Mutating a nanobody against a DinB-like protein

The target is a DinB-like domain-containing protein from Micrococcaceae.

Target sequence: MAVSEGDPVKADLLWIADDFRNIVSSARSDELDLPSNGTRWTNRQLLFHMALGQNIALAGIPLLGLFSRLPPPAPRYWSKLLDSCARPYNWVNWAGSAAGGQVLKPERMRGMMDRTTRITVAWYDHADNKALGRGMTMPIRWDPYFLPWMSRRDILEWAPKHYRHHRAQLSLTTLPSLPPSKSPPN

Starting nanobody, numbered sequentially along the chain: QVQLQESGGGLVQAGGSLRVSCAASGRTSSIYRMAWFRQAPGKEREFLAAMRDDGVTNYGDSVRGRFTISRDYAKNSVDLQLDGLRPEDTAVYYCAAVARFRFGGFRGYEVYWGQGTQVTVSS

Modelled complex:
Amino acid sequence: MAVSEGDPVKADLLWIADDFRNIVSSARSDELDLPSNGTRWTNRQLLFHMALGQNIALAGIPLLGLFSRLPPPAPRYWSKLLDSCARPYNWVNWAGSAAGGQVLKPERMRGMMDRTTRITVAWYDHADNKALGRGMTMPIRWDPYFLPWMSRRDILEWAPKHYRHHRAQLSLTTLPSLPPSKSPPN
Amino acid sequence: QVQLQESGGGLVQAGGSLRVSCAASGRTSSIYRMAWFRQAPGKEREFLAAMRDDGVTNYGDSVRGRFTISRDYAKNSVDLQLDGLRPEDTAVYYCAAVARFRFGGFRGYEVYWGQGTQVTVSS
């Protein structure tokens, strides 16, 4: 009946899309180029980064599927290689969001978020437990919320943690208050 | 590339005034915007005021009319005059700079932060 409405993964993804739309629609244009709280990004760049995180989660679905079918040494060696590149990754992560935030208008960021959410939810609605359980060893130095091994379900649960972390860093005076913390664990 | 140093914090009685200053060094010609934020214990940083390199200013709603941002060209600093201070203004006050950068044909912004200066308002 309402089982899908109670699914915390789906509820979080839908909430993120709605929350992002509200933030973008209410943001003052003169505040988009102000510093975000304690980061190397402006608010405009941080908004892009928040939308990018949802695309990373969506991209994880086929990638984790691919790597879960390889002989176990291959994903382990790959994740170790990626971990050794944490410093260049950090620079690319910063520069990519700085560039994306300067190129893409906030309305396009909202459109990107809506499309990514629609695709992810559509896939999730038809995924069984076997599909959600596929995973691989992860480069844990790339993100504080990464686990040493992550399934597709784990990457979808990572997405709201990444989103909320950066949402707290926005310095927009029009930022809607978060509802009391009831759903996502820290 | 850009270093920021805040000064002028301290203890003041309610109703009093303080002036906090942010001195910039390094590649200061690249600075597009200077801003002041504050962070009270257990709270997120809050935007207070900003000044663009052409002199345009912005103020946060909570401090409009009480705080004034200004530039001191002789000291190469951006100052925030804090008037009518209340105990709820107690916080660490942070300076930030938005600097232009160029790499090849790419242009963008990078944000730098100072260490902060403590302002304490007693009742």

All structures and binding effects here are predictions drawn from computed models of the interface, not measurements.

1. F106H, in CDR3, ranks lower than the starting nanobody, which serves as the template until a candidate outranks it. The binder's F106 rests against target A99, whereas the histidine variant cannot be placed reliably. A smaller, more polar ring is probably a poorer partner for alanine's methyl group.

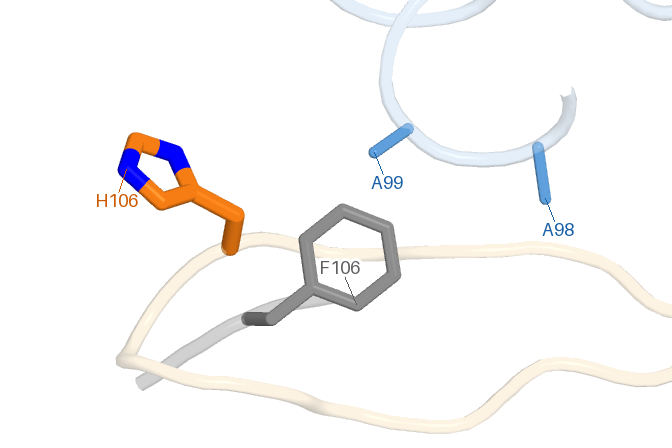
F106H overlaid on the template's pose near target A98 and A99, with the old side chain gray, the new one orange and target residues blue. The close-ups each come from a single predicted structure, whose polar contacts are dashed; only those that persist from model to model count as bonds in the text.

2. V111T, in CDR3, ranks about level with the template, which is kept. The binder's V111 sits against target P35, R40, W41 and T42, and its backbone hydrogen-bonds to that of R40. Threonine is similar in shape but replaces a methyl with a hydroxyl. The nanobody now docks differently, with T111 against target P148, so the tie does not show that the original site accepts threonine.

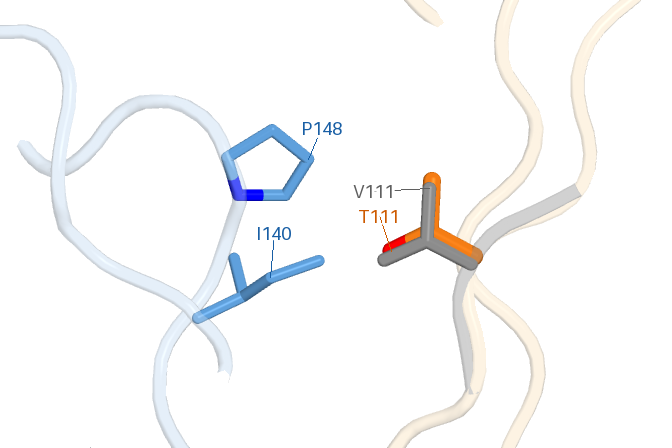
V111T near target I140 and P148, with the template overlaid on the candidate's pose.

3. With A35G in CDR1, the candidate is expected to be a weaker binder. The alanine meets target P35, and without its methyl group no dependable binding mode emerges. Lost packing and a more flexible backbone are both plausible causes.

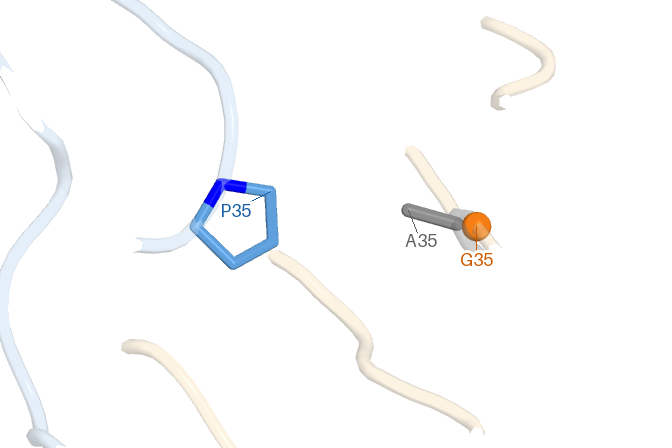
A35G beside target P35.

4. G108L, in CDR3, ranks higher and becomes the template. Glycine only grazes target Q102, while leucine lies against A98 and A99 on a target helix. Small alanines leave room for a larger nonpolar partner, and covering them appears to outweigh the loss of the contact between binder F106 and target A99.

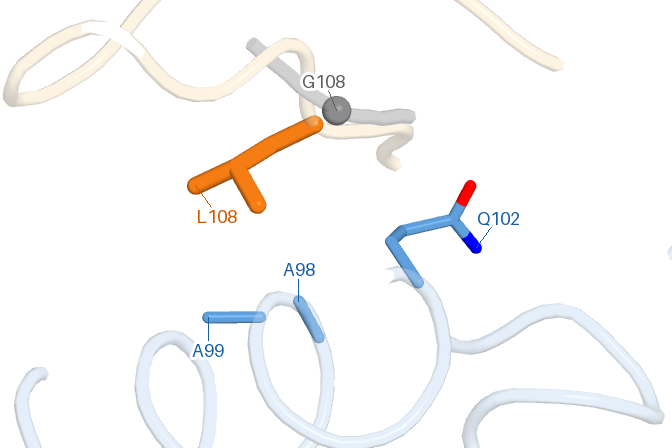
G108L with target A98, A99 and Q102.

5. A96Q+L108I, both in CDR3, is expected to be a much weaker binder. In the template, A96 touches target P35 and L108 covers target A98 and A99, but the candidate has no reliable placement. Glutamine may crowd the proline, or isoleucine's branch near the backbone may fit the helix badly. The two effects cannot be separated.

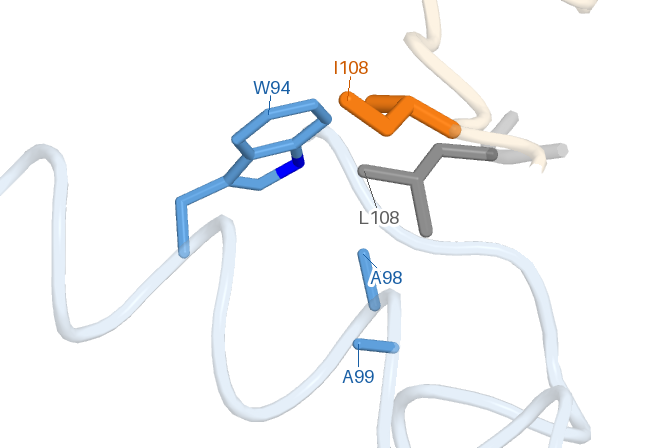
L108I overlaid on the template's pose, with target W94, A98 and A99.

6. V111T, now made on the template carrying L108, ranks far lower. Valine's fit against target P35 and R40 through T42 gives way to an uncertain pose. Burying a hydroxyl there is probably costly, which would also account for the departure from this site in candidate 2. The same mutation can thus rank quite differently on different templates.

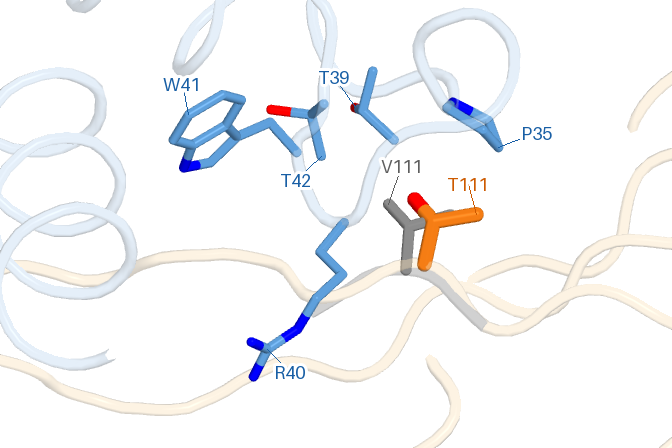
V111T overlaid on the template's pose, with target P35, T39, R40, W41 and T42.

7. The CDR3 mutation L108N ranks far below the template. Leucine covers target A98 and A99, whereas the asparagine variant finds no convincing position. The two side chains are roughly alike in size, suggesting that the polar amide is what suits this nonpolar patch poorly.

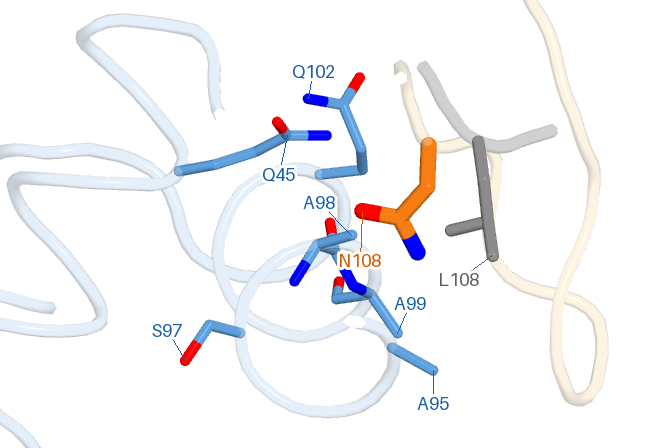
L108N overlaid on the template's pose, with target Q45, A95, S97, A98, A99 and Q102.

8. L108E is expected to give a much weaker binder. With glutamate replacing the leucine against target A98 and A99, the docking becomes uncertain. A carboxylate would have to shed water to lie there, and alanine side chains offer it no compensating charge or hydrogen bond, a likely reason for the drop.

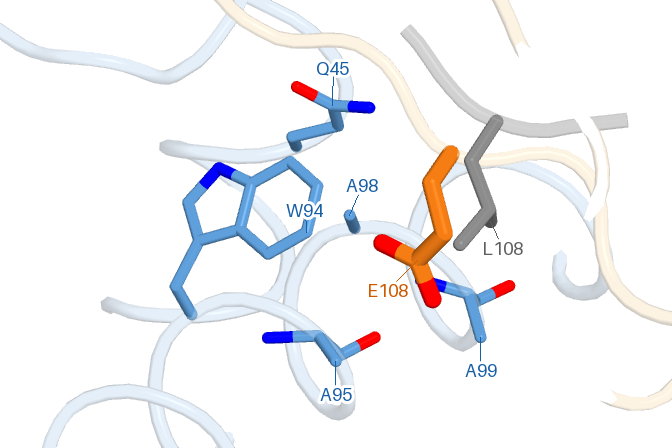
L108E overlaid on the template's pose, with target Q45, W94, A95, A98 and A99.

9. F106S, in CDR3, ranks lower. Neither the phenylalanine in this template nor the serine touches the target consistently, so direct contacts do not explain the result. The ring may help support the loop's shape.

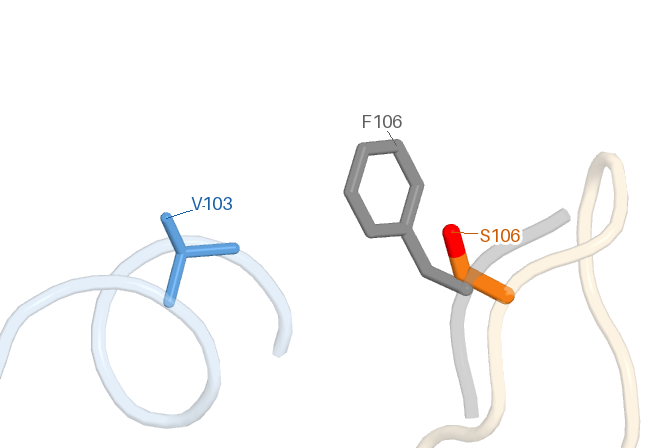
F106S with target V103.

10. The CDR3 pair A96V+F101K ranks far lower. The template sets A96 against target P35 and F101 against target W94, while the candidate cannot be positioned with confidence. Valine adds bulk beside the proline and lysine brings charge to an aromatic surface, and either or both could be responsible.

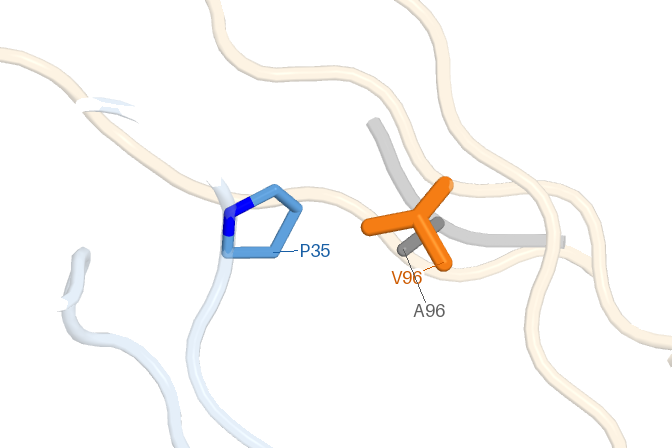
A96V beside target P35.

11. A35F+N58L, in CDR1 and CDR2 respectively, is expected to be a stronger binder, and both mutations enter the template. F35 keeps alanine's contact with target P35 and also reaches target L34. L58 gives up asparagine's hydrogen bond to target D30 and only brushes that residue. Elsewhere, binder D61 gains a salt bridge to target R28, and binder R107 and Y109 gain backbone hydrogen bonds to target Q102. In exchange, binder R33 loses its contacts with target D30 and L34, and binder F37 leaves target S171. Broader nonpolar coverage by F35 is a plausible benefit, but neither mutation is tested alone.

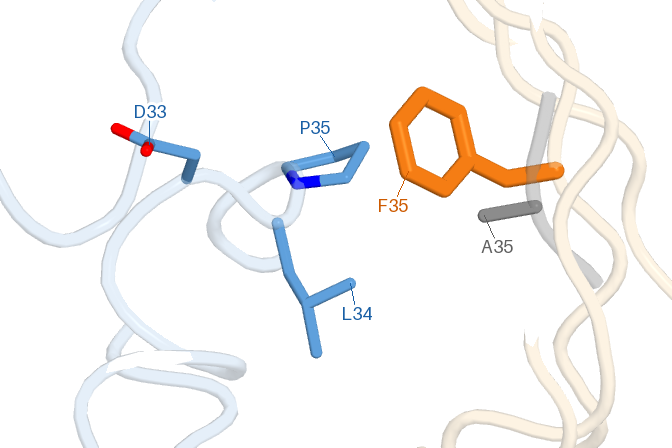
A35F with target D33, L34 and P35.

12. L108N+V111I, both in CDR3, ranks far lower. The template's L108 now covers target W94, A98 and A99, and its V111 holds the target loop around R40. The candidate adopts another pose, with N108 just reaching target P144 and I111 against target I140 and P148. Since L108N alone was already very costly, this says little about isoleucine at 111.

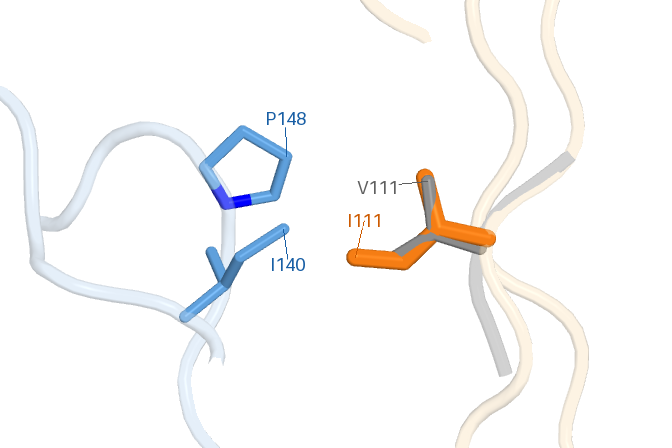
V111I near target I140 and P148, with the template overlaid on the candidate's pose.

13. With F35D+Y109V, in CDR1 and CDR3, a much weaker binder is expected. The template's F35 covers target L34 and P35, while its Y109 leans on target Q102 and makes backbone hydrogen bonds to target Q45 and Q102. No trustworthy pose remains after the change. Aspartate brings charge to a nonpolar patch, and valine, though it retains the backbone groups, lacks tyrosine's reach, so both may contribute.

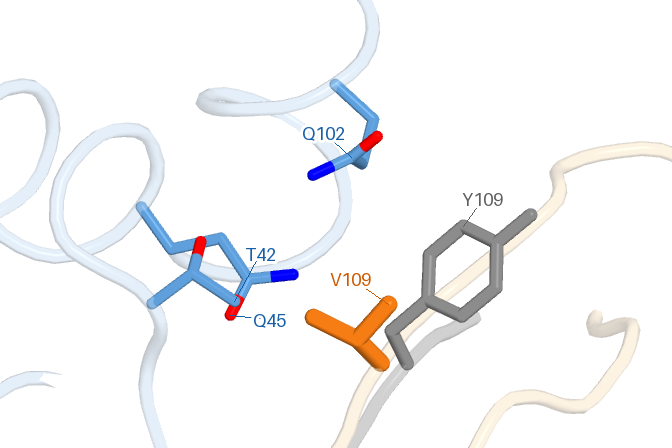
Y109V with target T42, Q45 and Q102.

14. F103M, in CDR3, ranks lower. Both side chains lie against target W91, so no lost contact accounts for the difference. A flat, rigid ring may match tryptophan better than a flexible methionine does.

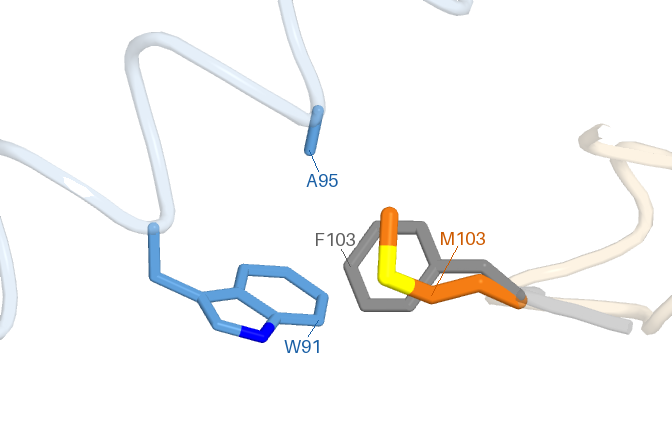
F103M with target W91 and A95.

15. F101I, in CDR3, ranks higher and is carried into the template. Phenylalanine presses against target W94, which isoleucine scarcely reaches, but binder L108 gains a contact with target A95. The smaller side chain may let the loop settle more closely on the helix, so that giving up one contact improves the fit nearby.

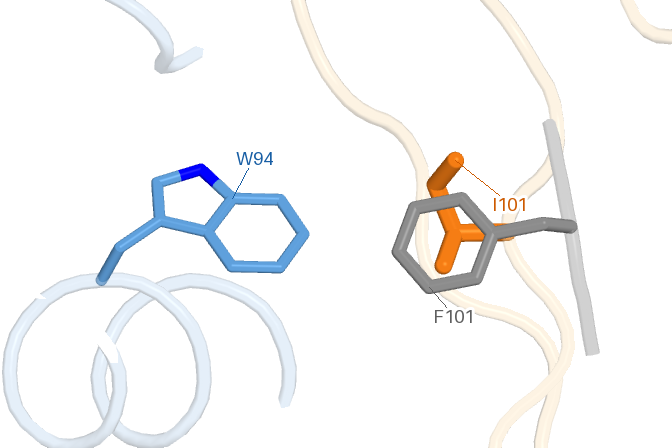
F101I beside target W94.

16. The CDR3 candidate L108Y is expected to be a far weaker binder. Leucine nestles among target W94, A95, A98 and A99, whereas tyrosine leaves the complex without a well-defined pose. Its long, rigid ring and polar tip probably cannot fit the same space.

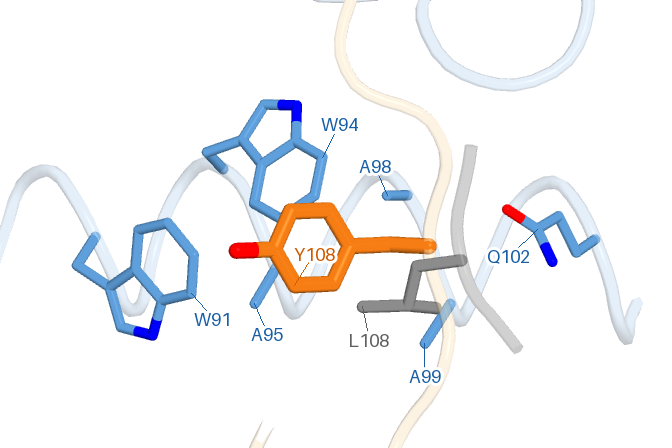
L108Y overlaid on the template's pose, with target W91, W94, A95, A98, A99 and Q102.

17. F35D alone, in CDR1, ranks far lower. The ring that covers target L34 and P35 is gone, and the nanobody's placement becomes unreliable. This mutation is therefore sufficient for a large drop without Y109V, probably because it trades nonpolar packing for an unpaired charge.

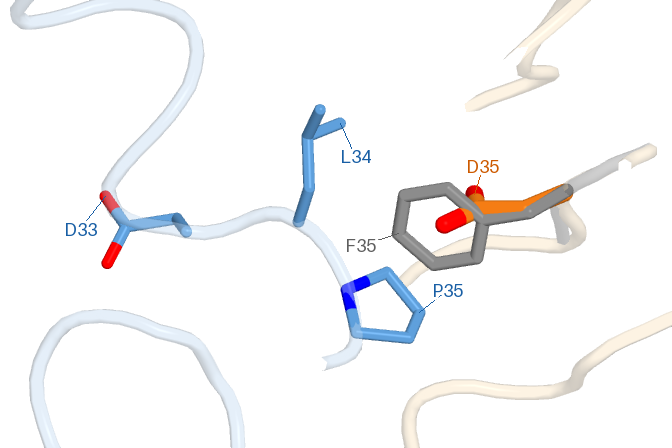
F35D overlaid on the template's pose, with target D33, L34 and P35.

The best design overall is candidate 15, which carries A35F+N58L+F101I+G108L. It ranks far higher than the starting nanobody, and its interface is predicted with confidence.

Final sequence: QVQLQESGGGLVQAGGSLRVSCAASGRTSSIYRMFWFRQAPGKEREFLAAMRDDGVTLYGDSVRGRFTISRDYAKNSVDLQLDGLRPEDTAVYYCAAVARIRFGGFRLYEVYWGQGTQVTVSS

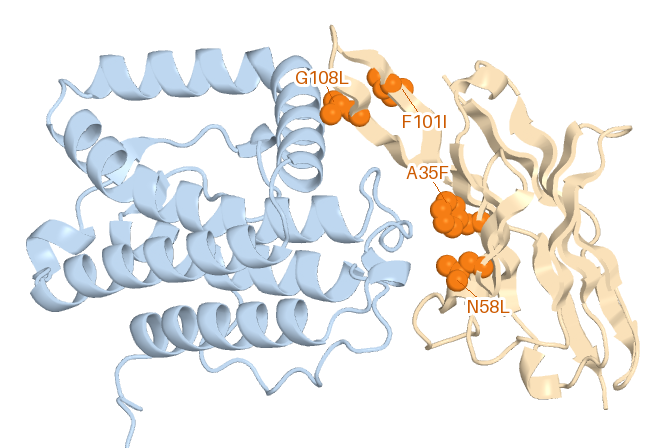
The final complex, with the target pale blue, the binder pale orange and the side chains that differ from the start as orange spheres.

The predictions favor a binder that grips both the target loop from L34 to T42 and the helical face from W94 to Q102. On the loop, nonpolar side chains surround target L34 and P35: binder F35, F37, F47, A96, V111 and W113. Position 35 appears to need a nonpolar side chain and has room for phenylalanine, while 111 favors valine over threonine. Alanine is the cautious choice at 96, although larger residues were tried there only alongside other mutations.

On the helix, the clearest preference is for leucine at binder 108, covering target W94, A95, A98 and A99. Around it, the models favor isoleucine at 101 and phenylalanine at 103 and 106. Polar contacts complete the interface, with salt bridges from binder E110 to target R40 and binder D61 to target R28, and backbone hydrogen bonds from binder R107, Y109 and V111. The predictions argue against glycine or aspartate at binder 35, polar replacements at 106 and 111, and polar, charged or bulky aromatic side chains at 108.